The target is an HTH tetR-type domain-containing protein from Alphaproteobacteria.

Target sequence: MMRNTKVKIASAANQLFSQRGFAEPGVEAIRKAADVSIRTLYKHFPSREDMVVGALAFRHFEYLAHLRDGMPSEPGERAIIHFFDRVGDWMAHTAVRGCLFVQAVASHPDSVAIQREVQRNKQEVRLEIASRLPADRQSLLTSLFLLHEGTTAAATSLGSKDACTHAVQVVRHLFATASDQSTDTGNSQSKSAVGKS

Starting nanobody, numbered sequentially along the chain: QVQLVESGGGVVQAGGSLRLSCAASGSGFIPSIMAWYRQAPGNVRRLVAAISTRGDKTNYEDSVRGRFTISRDNAENTVSLQMNSLKPEDTAIYYCNVLVYDVITGRASNSWGQGTQVTVSS

Structure prediction before any mutation:
């Protein structure tokens, strides 16, 4: 299971920050949670900032695995609904205090390393959404990413269940609207482009 | 750096069975979701089956449900696909996929095998 000490530390830091936020846990709390010596901790993570980045990177790995768990084989509306169901479950059971990546940036506004790690997380979430979209529906990507960001942000105020339920309703609307526009594509919008020639 | 090695492909008659295996080896990685994809000639690579990190949840493409069984051995970092009642439309290159955490880089990545050919003759 924890065959690598660096992974053991990153995992423990992730759990600790998830439970207590970033303001309280210092290096000694991280050391204690990881059950390692202070020398071993600093060998793998020379600074508290490095410990935060390590925790976030491990969190990101856990999130990707969580999102893919039970993913439908066919891209489309069902795969996107499954994605948002997994987001809701994550917010209800793992990210109970809200998105850890957003918290990390808010708590460390001057850290380039933390900002870069959070940007990577967000870009890879976009790729997860894109992989669930059919080739002819890729235009929905940005809307669905914004919906993801809104859903995770709203989960702490609306409750994760309510946020997820409404996100799924928006997903169904987006697919229905795009389908109607797709049905209309043989009409003046496309003919207007041809009319230029 | 993780390396994925598929085995068990080959030529089989319709109605027959094959068992694909994929071993993840190397140092400094943690595997998570494991999956089999397939790519028929002229088509895109599509998910066939996936299995959760702990092995307690599985999902399958509709056309293989009930005929194929995905399983994993976490002690050996191996994922297998038992393929029964094979049909000519199952003919494809089958690819192992593992989402891994690379402990050296501290980054998640998708790892892919080189693929193994399955050919089902009528």
């Amino acid at each position: 299971m924890m065959r690598n000490t660096k992974v053991k530390i990153a995992s423990a830091a992730n759990q600790l920050f998830s439970q207590r936020g970033f303001a309280e846990p210092g290096v000694e709390a991280i050391r204690k949670a990881a059950d390692v010596s202070i020398r071993t901790l600093y060998k793998h993570f020379p600074s508290r900032e490095d410990m935060v980045v390590g925790a976030l990177a491990f969190r990101h790995f856990e999130y990707l695995a969580h999102l893919r768990d039970g993913m439908p084989s066919e891209p489309g509306e069902r795969a996107i609904i499954h994605f948002f169901d997994r987001v809701g479950d994550w917010m209800a059971h793992t990210a109970v205090r809200g998105c850890l990546f957003v918290q990390a940036v808010a708590s460390h506004p001057d850290s380039v390393a933390i900002q870069r790690e959070v940007q990577r997380n967000k870009q890879e979430v976009r790729l997860e959404i894109a992989s669930r979209l059919p080739a002819d529906r890729q235009s929905l990507l940005t809307s669905l990413f914004l919906l993801h960001e809104g859903t995770t942000a709203a989960a702490t105020s609306l409750g994760s269940k309510d946020a997820c339920t409404h996100a799924v309703q928006v997903v169904r609307h987006l697919f229905a609207t795009a389908s109607d526009q797709s049905t209309d594509t043989g009409n003046s919008q496309s003919k207007s482009a041809v009319g230029k020639s | 750096q993780v390396q994925l090695v598929e085995s068990g492909g080959g030529v089989v008659q319709a109605g027959g069975s094959l068992r694909l295996s994929c071993a993840a080896s190397g140092s400094g990685f943690i595997p998570s979701i494991m999956a089999w994809y397939r790519q028929a000639p002229g088509n895109v690579r599509r998910l066939v089956a996936a299995i959760s990190t702990r092995g307690d949840k599985t999902n399958y493409e509709d056309s293989v449900r009930g005929r194929f069984t995905i399983s994993r051995d976490n002690a050996e970092n191996t994922v297998s696909l038992q393929m029964n009642s094979l049909k000519p439309e199952d003919t494809a290159i089958y690819y192992c996929n593992v989402l891994v955490y690379d402990v050296i880089t501290g980054r998640a990545s998708n790892s892919w095998g080189q693929g193994t050919q399955v050919t089902v003759s009528s």

All structures and outcomes described here are computed rather than measured, so they are plausible but untested predictions.

The first variant carries V100W in CDR3, and the modelled interface deteriorates sharply. The binder's Val100 only grazes the target's Phe61, and the much larger tryptophan does no more than that. The contacts do not explain the loss, although the bulky ring may disturb the shape of the loop. The starting design remains the parent, the design on which the next variant is built.

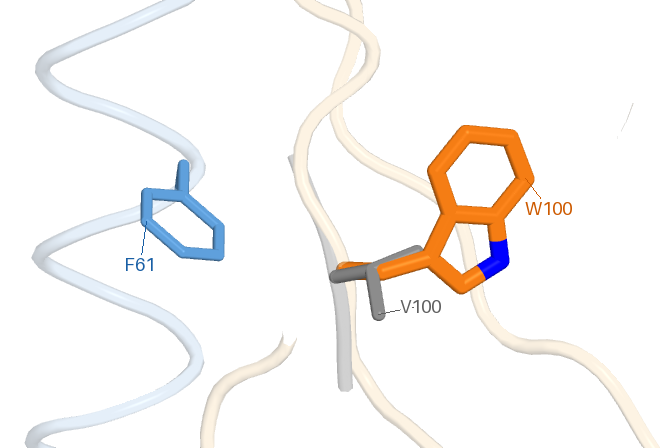
V100W near the target's Phe61, with the old side chain in gray, the new one in orange and target residues in blue. In every panel, a dashed line is a polar contact in that particular model; the text counts only contacts that most of the models share.

Y101M, one position further along CDR3, is predicted to destabilize the complex severely. In the parent, Tyr101 lies against a hydrophobic patch formed by the target's Val7, Phe58 and Phe61. With methionine, the binder can no longer be placed reliably on the target. Methionine is hydrophobic too, but its thin, flexible chain is probably a poor substitute for a flat ring among aromatic neighbors.

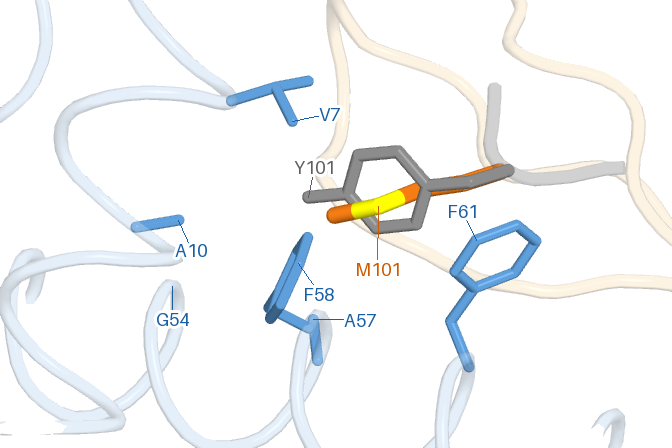
Y101M with the target's Val7, Phe58, Phe61 and nearby residues.

With Y101W, predicted binding is also greatly reduced. Tryptophan keeps an aromatic ring at the position facing the target's Val7, Phe58 and Phe61, yet no dependable binding mode emerges. Aromatic character alone therefore seems insufficient, and the patch may need the particular size and shape of tyrosine. Tyr101 stays.

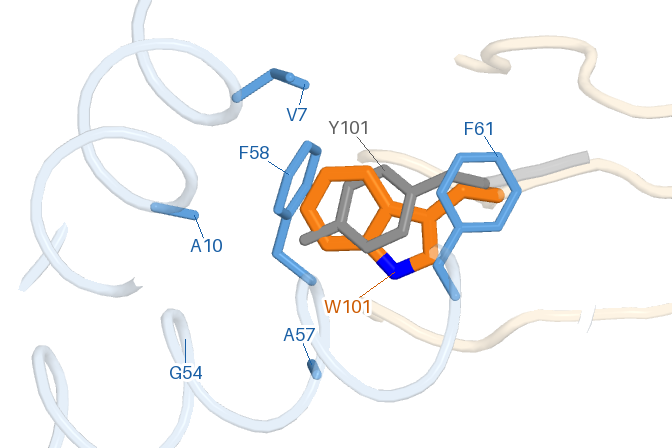
Y101W amid target residues including Val7, Ala57, Phe58 and Phe61.

The double mutation S52H/V103T leaves predicted binding essentially unchanged. In CDR2, Ser52 hardly reaches the target's Asp69, whereas histidine rests against it and forms a hydrogen bond. In CDR3, threonine is close to valine in shape and keeps its contacts with the target's Asn4 and Val7. Either both mutations are neutral or their effects cancel, and neither is carried forward.

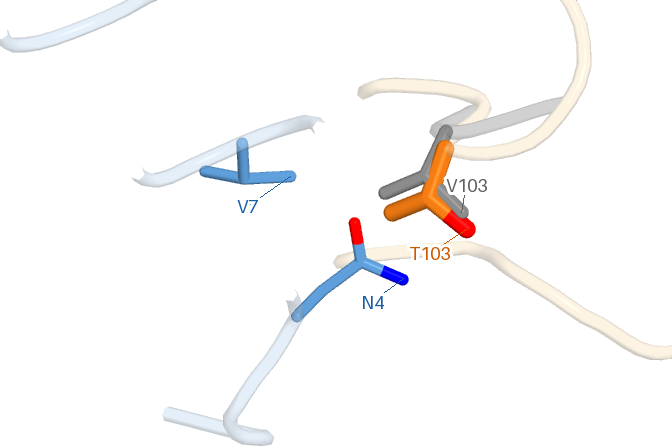
V103T beside the target's Asn4 and Val7.

S52R on its own is predicted to be harmless, but no more than that. The long arginine side chain turns serine's marginal contact with the target's Asp69 into close packing and a salt bridge. One possible reason this brings no gain is that Asp69 already pairs with the binder's Lys57, so a further partner may only just repay the cost of giving up water and flexibility. The parent keeps Ser52.

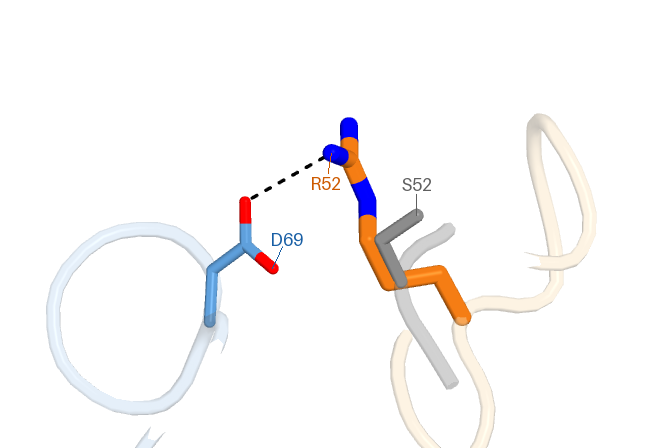
S52R next to the target's Asp69.

With N59L/N97W, the modelled interaction gets much weaker. The parent's Asn59, in CDR2, touches the target's Gly70 and hydrogen-bonds to the backbone of Met71, while Asn97 in CDR3 only brushes the target's Arg68. The variant has no well-defined position on the target. Leucine's side chain cannot make that hydrogen bond, and tryptophan may crowd the base of CDR3, but the loss cannot be assigned to either alone. Both are dropped.

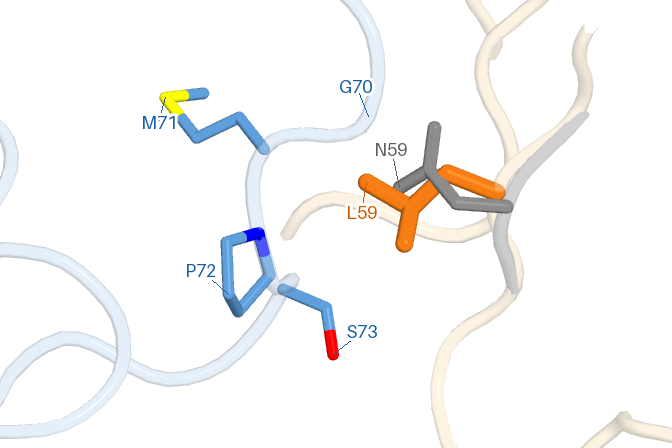
N59L, overlaid on the parent's pose, with the target's Gly70, Met71, Pro72 and Ser73.

I30T, in CDR1, is predicted to be very harmful. The binder's Ile30 sits against the target's Val7 and Phe61, on the same hydrophobic patch as the binder's Tyr101, and after the mutation the placement of the binder becomes uncertain. Threonine is branched like isoleucine, but it is shorter and carries a hydroxyl, so it probably covers this nonpolar surface less well. Ile30 is retained.

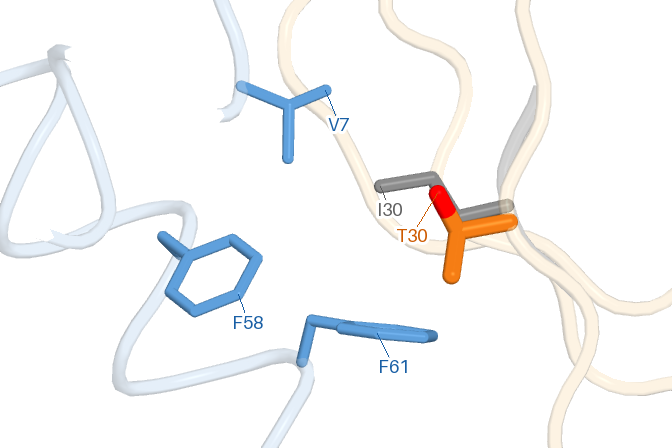
I30T with the target's Val7, Phe58 and Phe61.

V100P greatly reduces predicted binding. Although the parent's Val100 makes only glancing contact with the target's Phe61, the proline variant yields no reliable complex. Proline removes a backbone NH and restricts the angles the chain can adopt. Taken together with V100W, this suggests that valine has a structural role, perhaps holding its CDR3 neighbors Leu99 and Tyr101 in position. The parent is unchanged.

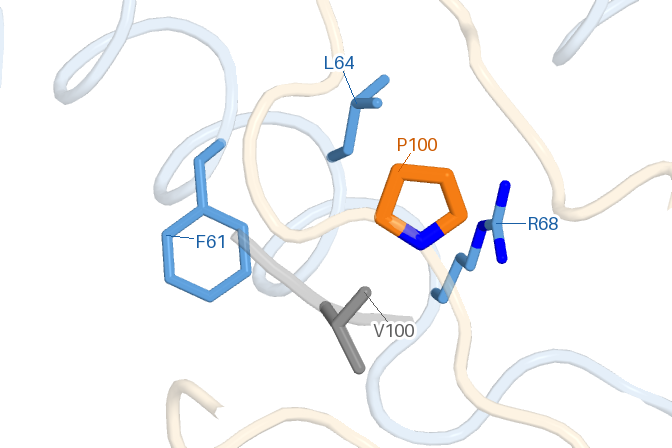
V100P, superimposed on the parent's pose, near the target's Phe61, Leu64 and Arg68.

With N59S, the modelled interface improves. Serine preserves asparagine's hydrogen bond to the backbone of the target's Met71 while giving up the contact with Gly70. A shorter side chain may make this bond with less crowding against the target's loop, a reminder that touching more of the target is not always an advantage. This variant becomes the parent.

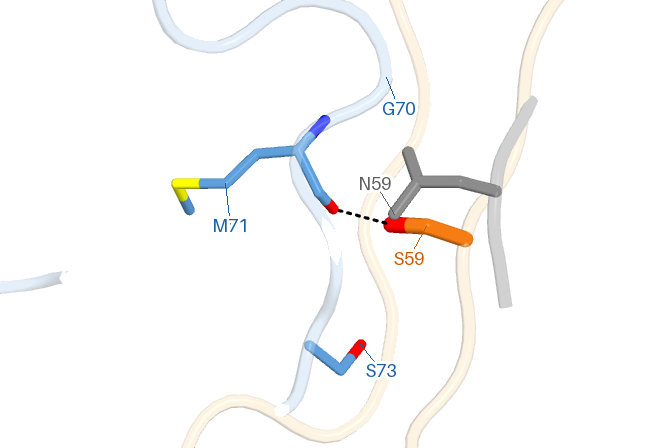
N59S alongside the target's Gly70, Met71 and Ser73.

N110D, in CDR3, is predicted to stabilize the complex further. The binder's Asn110 forms a hydrogen bond with the target's Arg68, and aspartate converts it into a salt bridge. The two side chains have nearly the same shape, so the likely benefit is a complementary charge at a spot where the geometry already fits. The mutation is kept, and the parent now carries N59S/N110D.

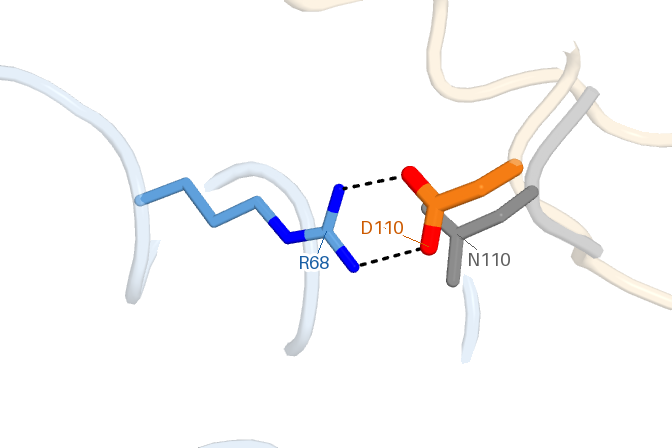
N110D and the target's Arg68.

The modelled interaction gets weaker with L99M. Both leucine and methionine at this CDR3 position nestle against the target's Phe61, Leu64, Ala65 and Arg68. Elsewhere, the binder's Lys57 gains packing against the target's Asp69, and the binder's Arg65 comes near the like-charged Arg78 of the target. These changes do not clearly account for the result, but compact, branched leucine may fill the site better than a more flexible chain. Leu99 stays.

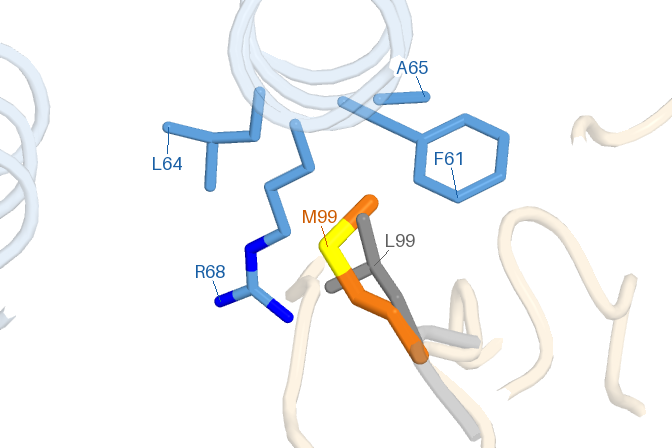
L99M among the target's Phe61, Leu64, Ala65 and Arg68.

S32P, in CDR1, is predicted to destabilize the complex strongly. Proline keeps serine's contact with the target's Phe61 and adds one with Ala65, but the surroundings rearrange. The binder's Phe29 now meets the target's Phe61, and the binder's Tyr101 reaches the target's Ala57. Meanwhile, the binder's Ile30 comes away from the target's Val7 and Phe61, and Leu99 loses touch with the target's Arg68. Proline probably reshapes CDR1, with new contacts that fail to make up for those displaced. The variant is set aside.

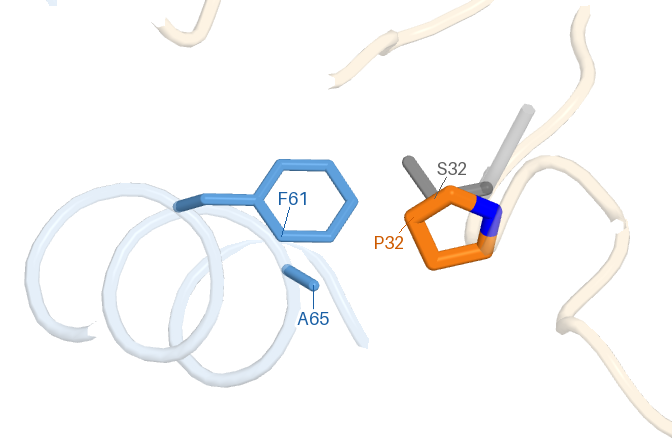
S32P by the target's Phe61 and Ala65.

V100W, now made on the N59S/N110D parent, again causes the modelled interface to deteriorate badly. Like valine, tryptophan only skims the target's Phe61. In the binder's framework, Glu61 gains a contact with the target's Ser73 and Asp62 a salt bridge with the target's Arg78, but in CDR1 Ile30 separates from the target's Phe61. As with S32P, gains elsewhere do not seem to offset a disturbance at the hydrophobic patch, and Val100 is retained.

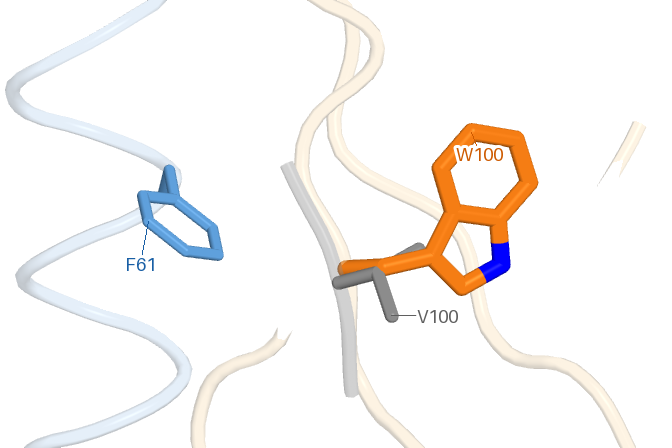
V100W shown with the target's Phe61.

Y101Q/R107K is predicted to be highly harmful. In the parent, Tyr101 covers the target's Val7, Phe58 and Phe61, while Arg107 forms a salt bridge with the target's Glu117 and leans on its Arg120 despite their like charges. The variant cannot be positioned with any certainty. Lysine keeps the positive charge, whereas glutamine removes the aromatic ring. The earlier Tyr101 variants make Y101Q the likelier cause, though R107K is not tested alone. Neither is kept.

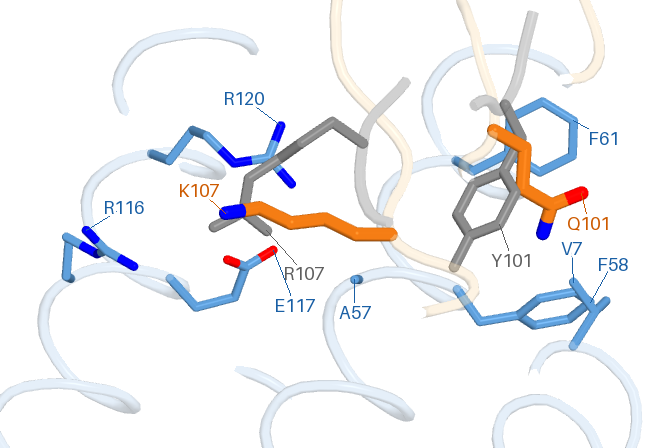
Y101Q/R107K with target residues including Val7, Phe58, Phe61, Glu117 and Arg120.

Predicted binding is far lower with S32V. The parent's Ser32 fits against the target's Phe61, but with valine there is no trustworthy model of the complex. A hydrophobic residue might look like a natural partner for phenylalanine. This result and that of S32P suggest instead that the position has little spare room, or that CDR1 relies on serine for its shape. Ser32 stays.

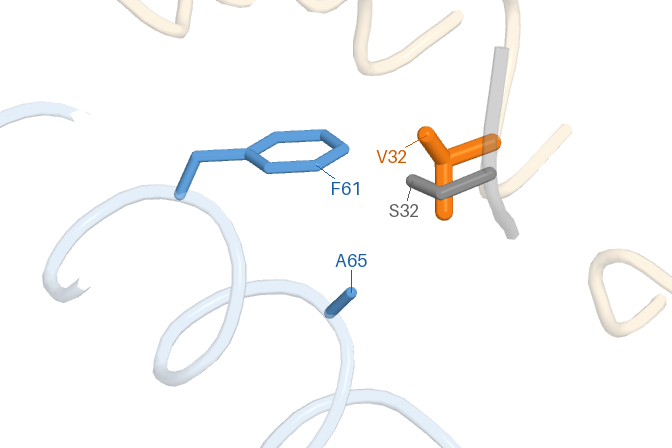
S32V near the target's Phe61 and Ala65.

Y101R makes the modelled interaction much weaker. Tyrosine's packing against the target's Val7, Phe58 and Phe61 gives way to a complex with no settled arrangement. Arginine has a flat end group, but that group is charged and is probably costly to bury in a nonpolar patch. The parent keeps its tyrosine.

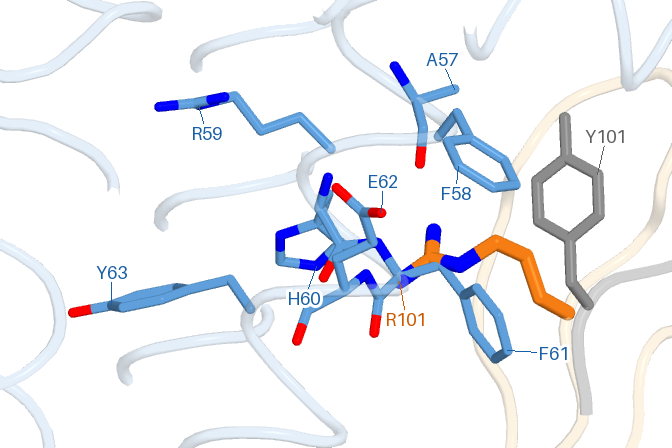
Y101R, overlaid on the parent's pose, with the target's residues from Ala57 to Tyr63.

With S32L/I104D, the modelled interface deteriorates severely. In the parent, Ser32 contacts the target's Phe61, and Ile104 in CDR3 lies just within reach of the target's Lys6. Aspartate could in principle pair with that lysine, but the variant gives no reliable structure in which to look for such a bond. Leucine may be too large for position 32, in line with the other substitutions there, although I104D could also contribute. Both mutations are discarded.

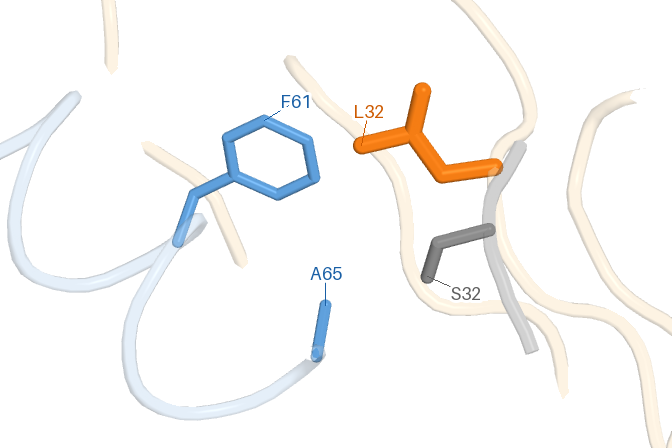
S32L beside the target's Phe61 and Ala65.

K57R/S109A is predicted to be helpful. In CDR2, arginine keeps lysine's salt bridge with the target's Asp69 and also packs against that residue, while remaining near the like-charged Arg86 of the target. Neither serine nor alanine at position 109 in CDR3 makes a lasting target contact. Elsewhere, the binder's Arg65 moves close to the target's Arg78, which is unlikely to help. Arginine's broad guanidinium group may fit Asp69 better, but alanine could act through the shape of CDR3, so the gain belongs to the pair. Both mutations are carried forward.

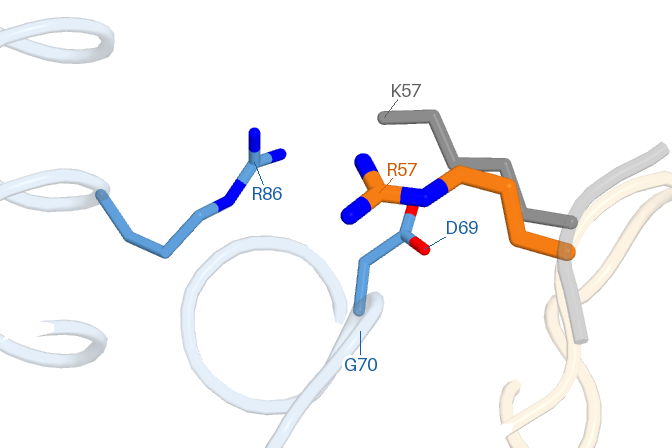
K57R with the target's Asp69, Gly70 and Arg86.

The best design overall carries K57R/N59S/S109A/N110D. Its predicted binding is greatly improved over that of the starting nanobody, and its interface is modelled with confidence.

Final sequence: QVQLVESGGGVVQAGGSLRLSCAASGSGFIPSIMAWYRQAPGNVRRLVAAISTRGDRTSYEDSVRGRFTISRDNAENTVSLQMNSLKPEDTAIYYCNVLVYDVITGRAADSWGQGTQVTVSS

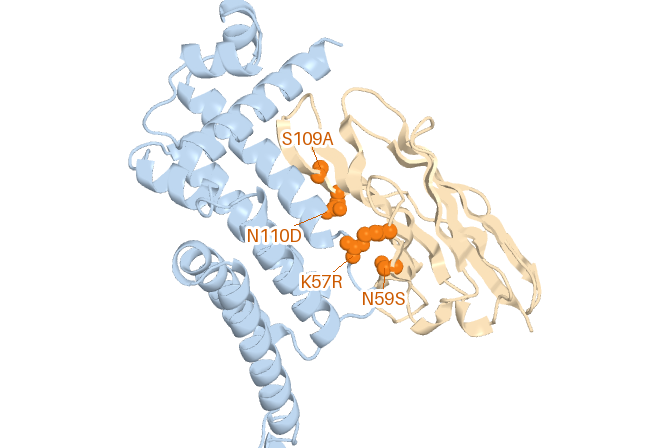
The whole final complex, with the target in pale blue, the binder in pale orange and the side chains changed by K57R/N59S/S109A/N110D as orange spheres.

For this target, the predictions favor a binder that fits closely around the target's Phe61 and the neighboring Val7, Phe58, Leu64 and Ala65. On the binder, that means tyrosine at 101, the branched hydrophobic side chains of Ile30 and Leu99, and a small serine at 32. Val100 appears to support this arrangement even though it scarcely meets the target. The binder's Ile33 and Ala108 also pack in this region, but they are never varied, so their preferences are unknown.

The predicted gains come from variants that refine existing polar contacts around this core. They favor aspartate at binder position 110 opposite the target's Arg68, and a short hydrogen-bonding serine at 59 against the backbone of the target's Met71. Arginine at 57, facing the target's Asp69, is favored at least in combination with alanine at 109. Giving Asp69 another partner from binder position 52 brings no evident benefit.

The predictions argue against replacing the binder's Tyr101, even with tryptophan, and against a smaller polar residue at 30, methionine at 99, larger side chains at 32, and tryptophan or proline at 100. They favor leaving the hydrophobic core and the residues that support it intact, and adjusting the length and charge of the polar side chains at its edge.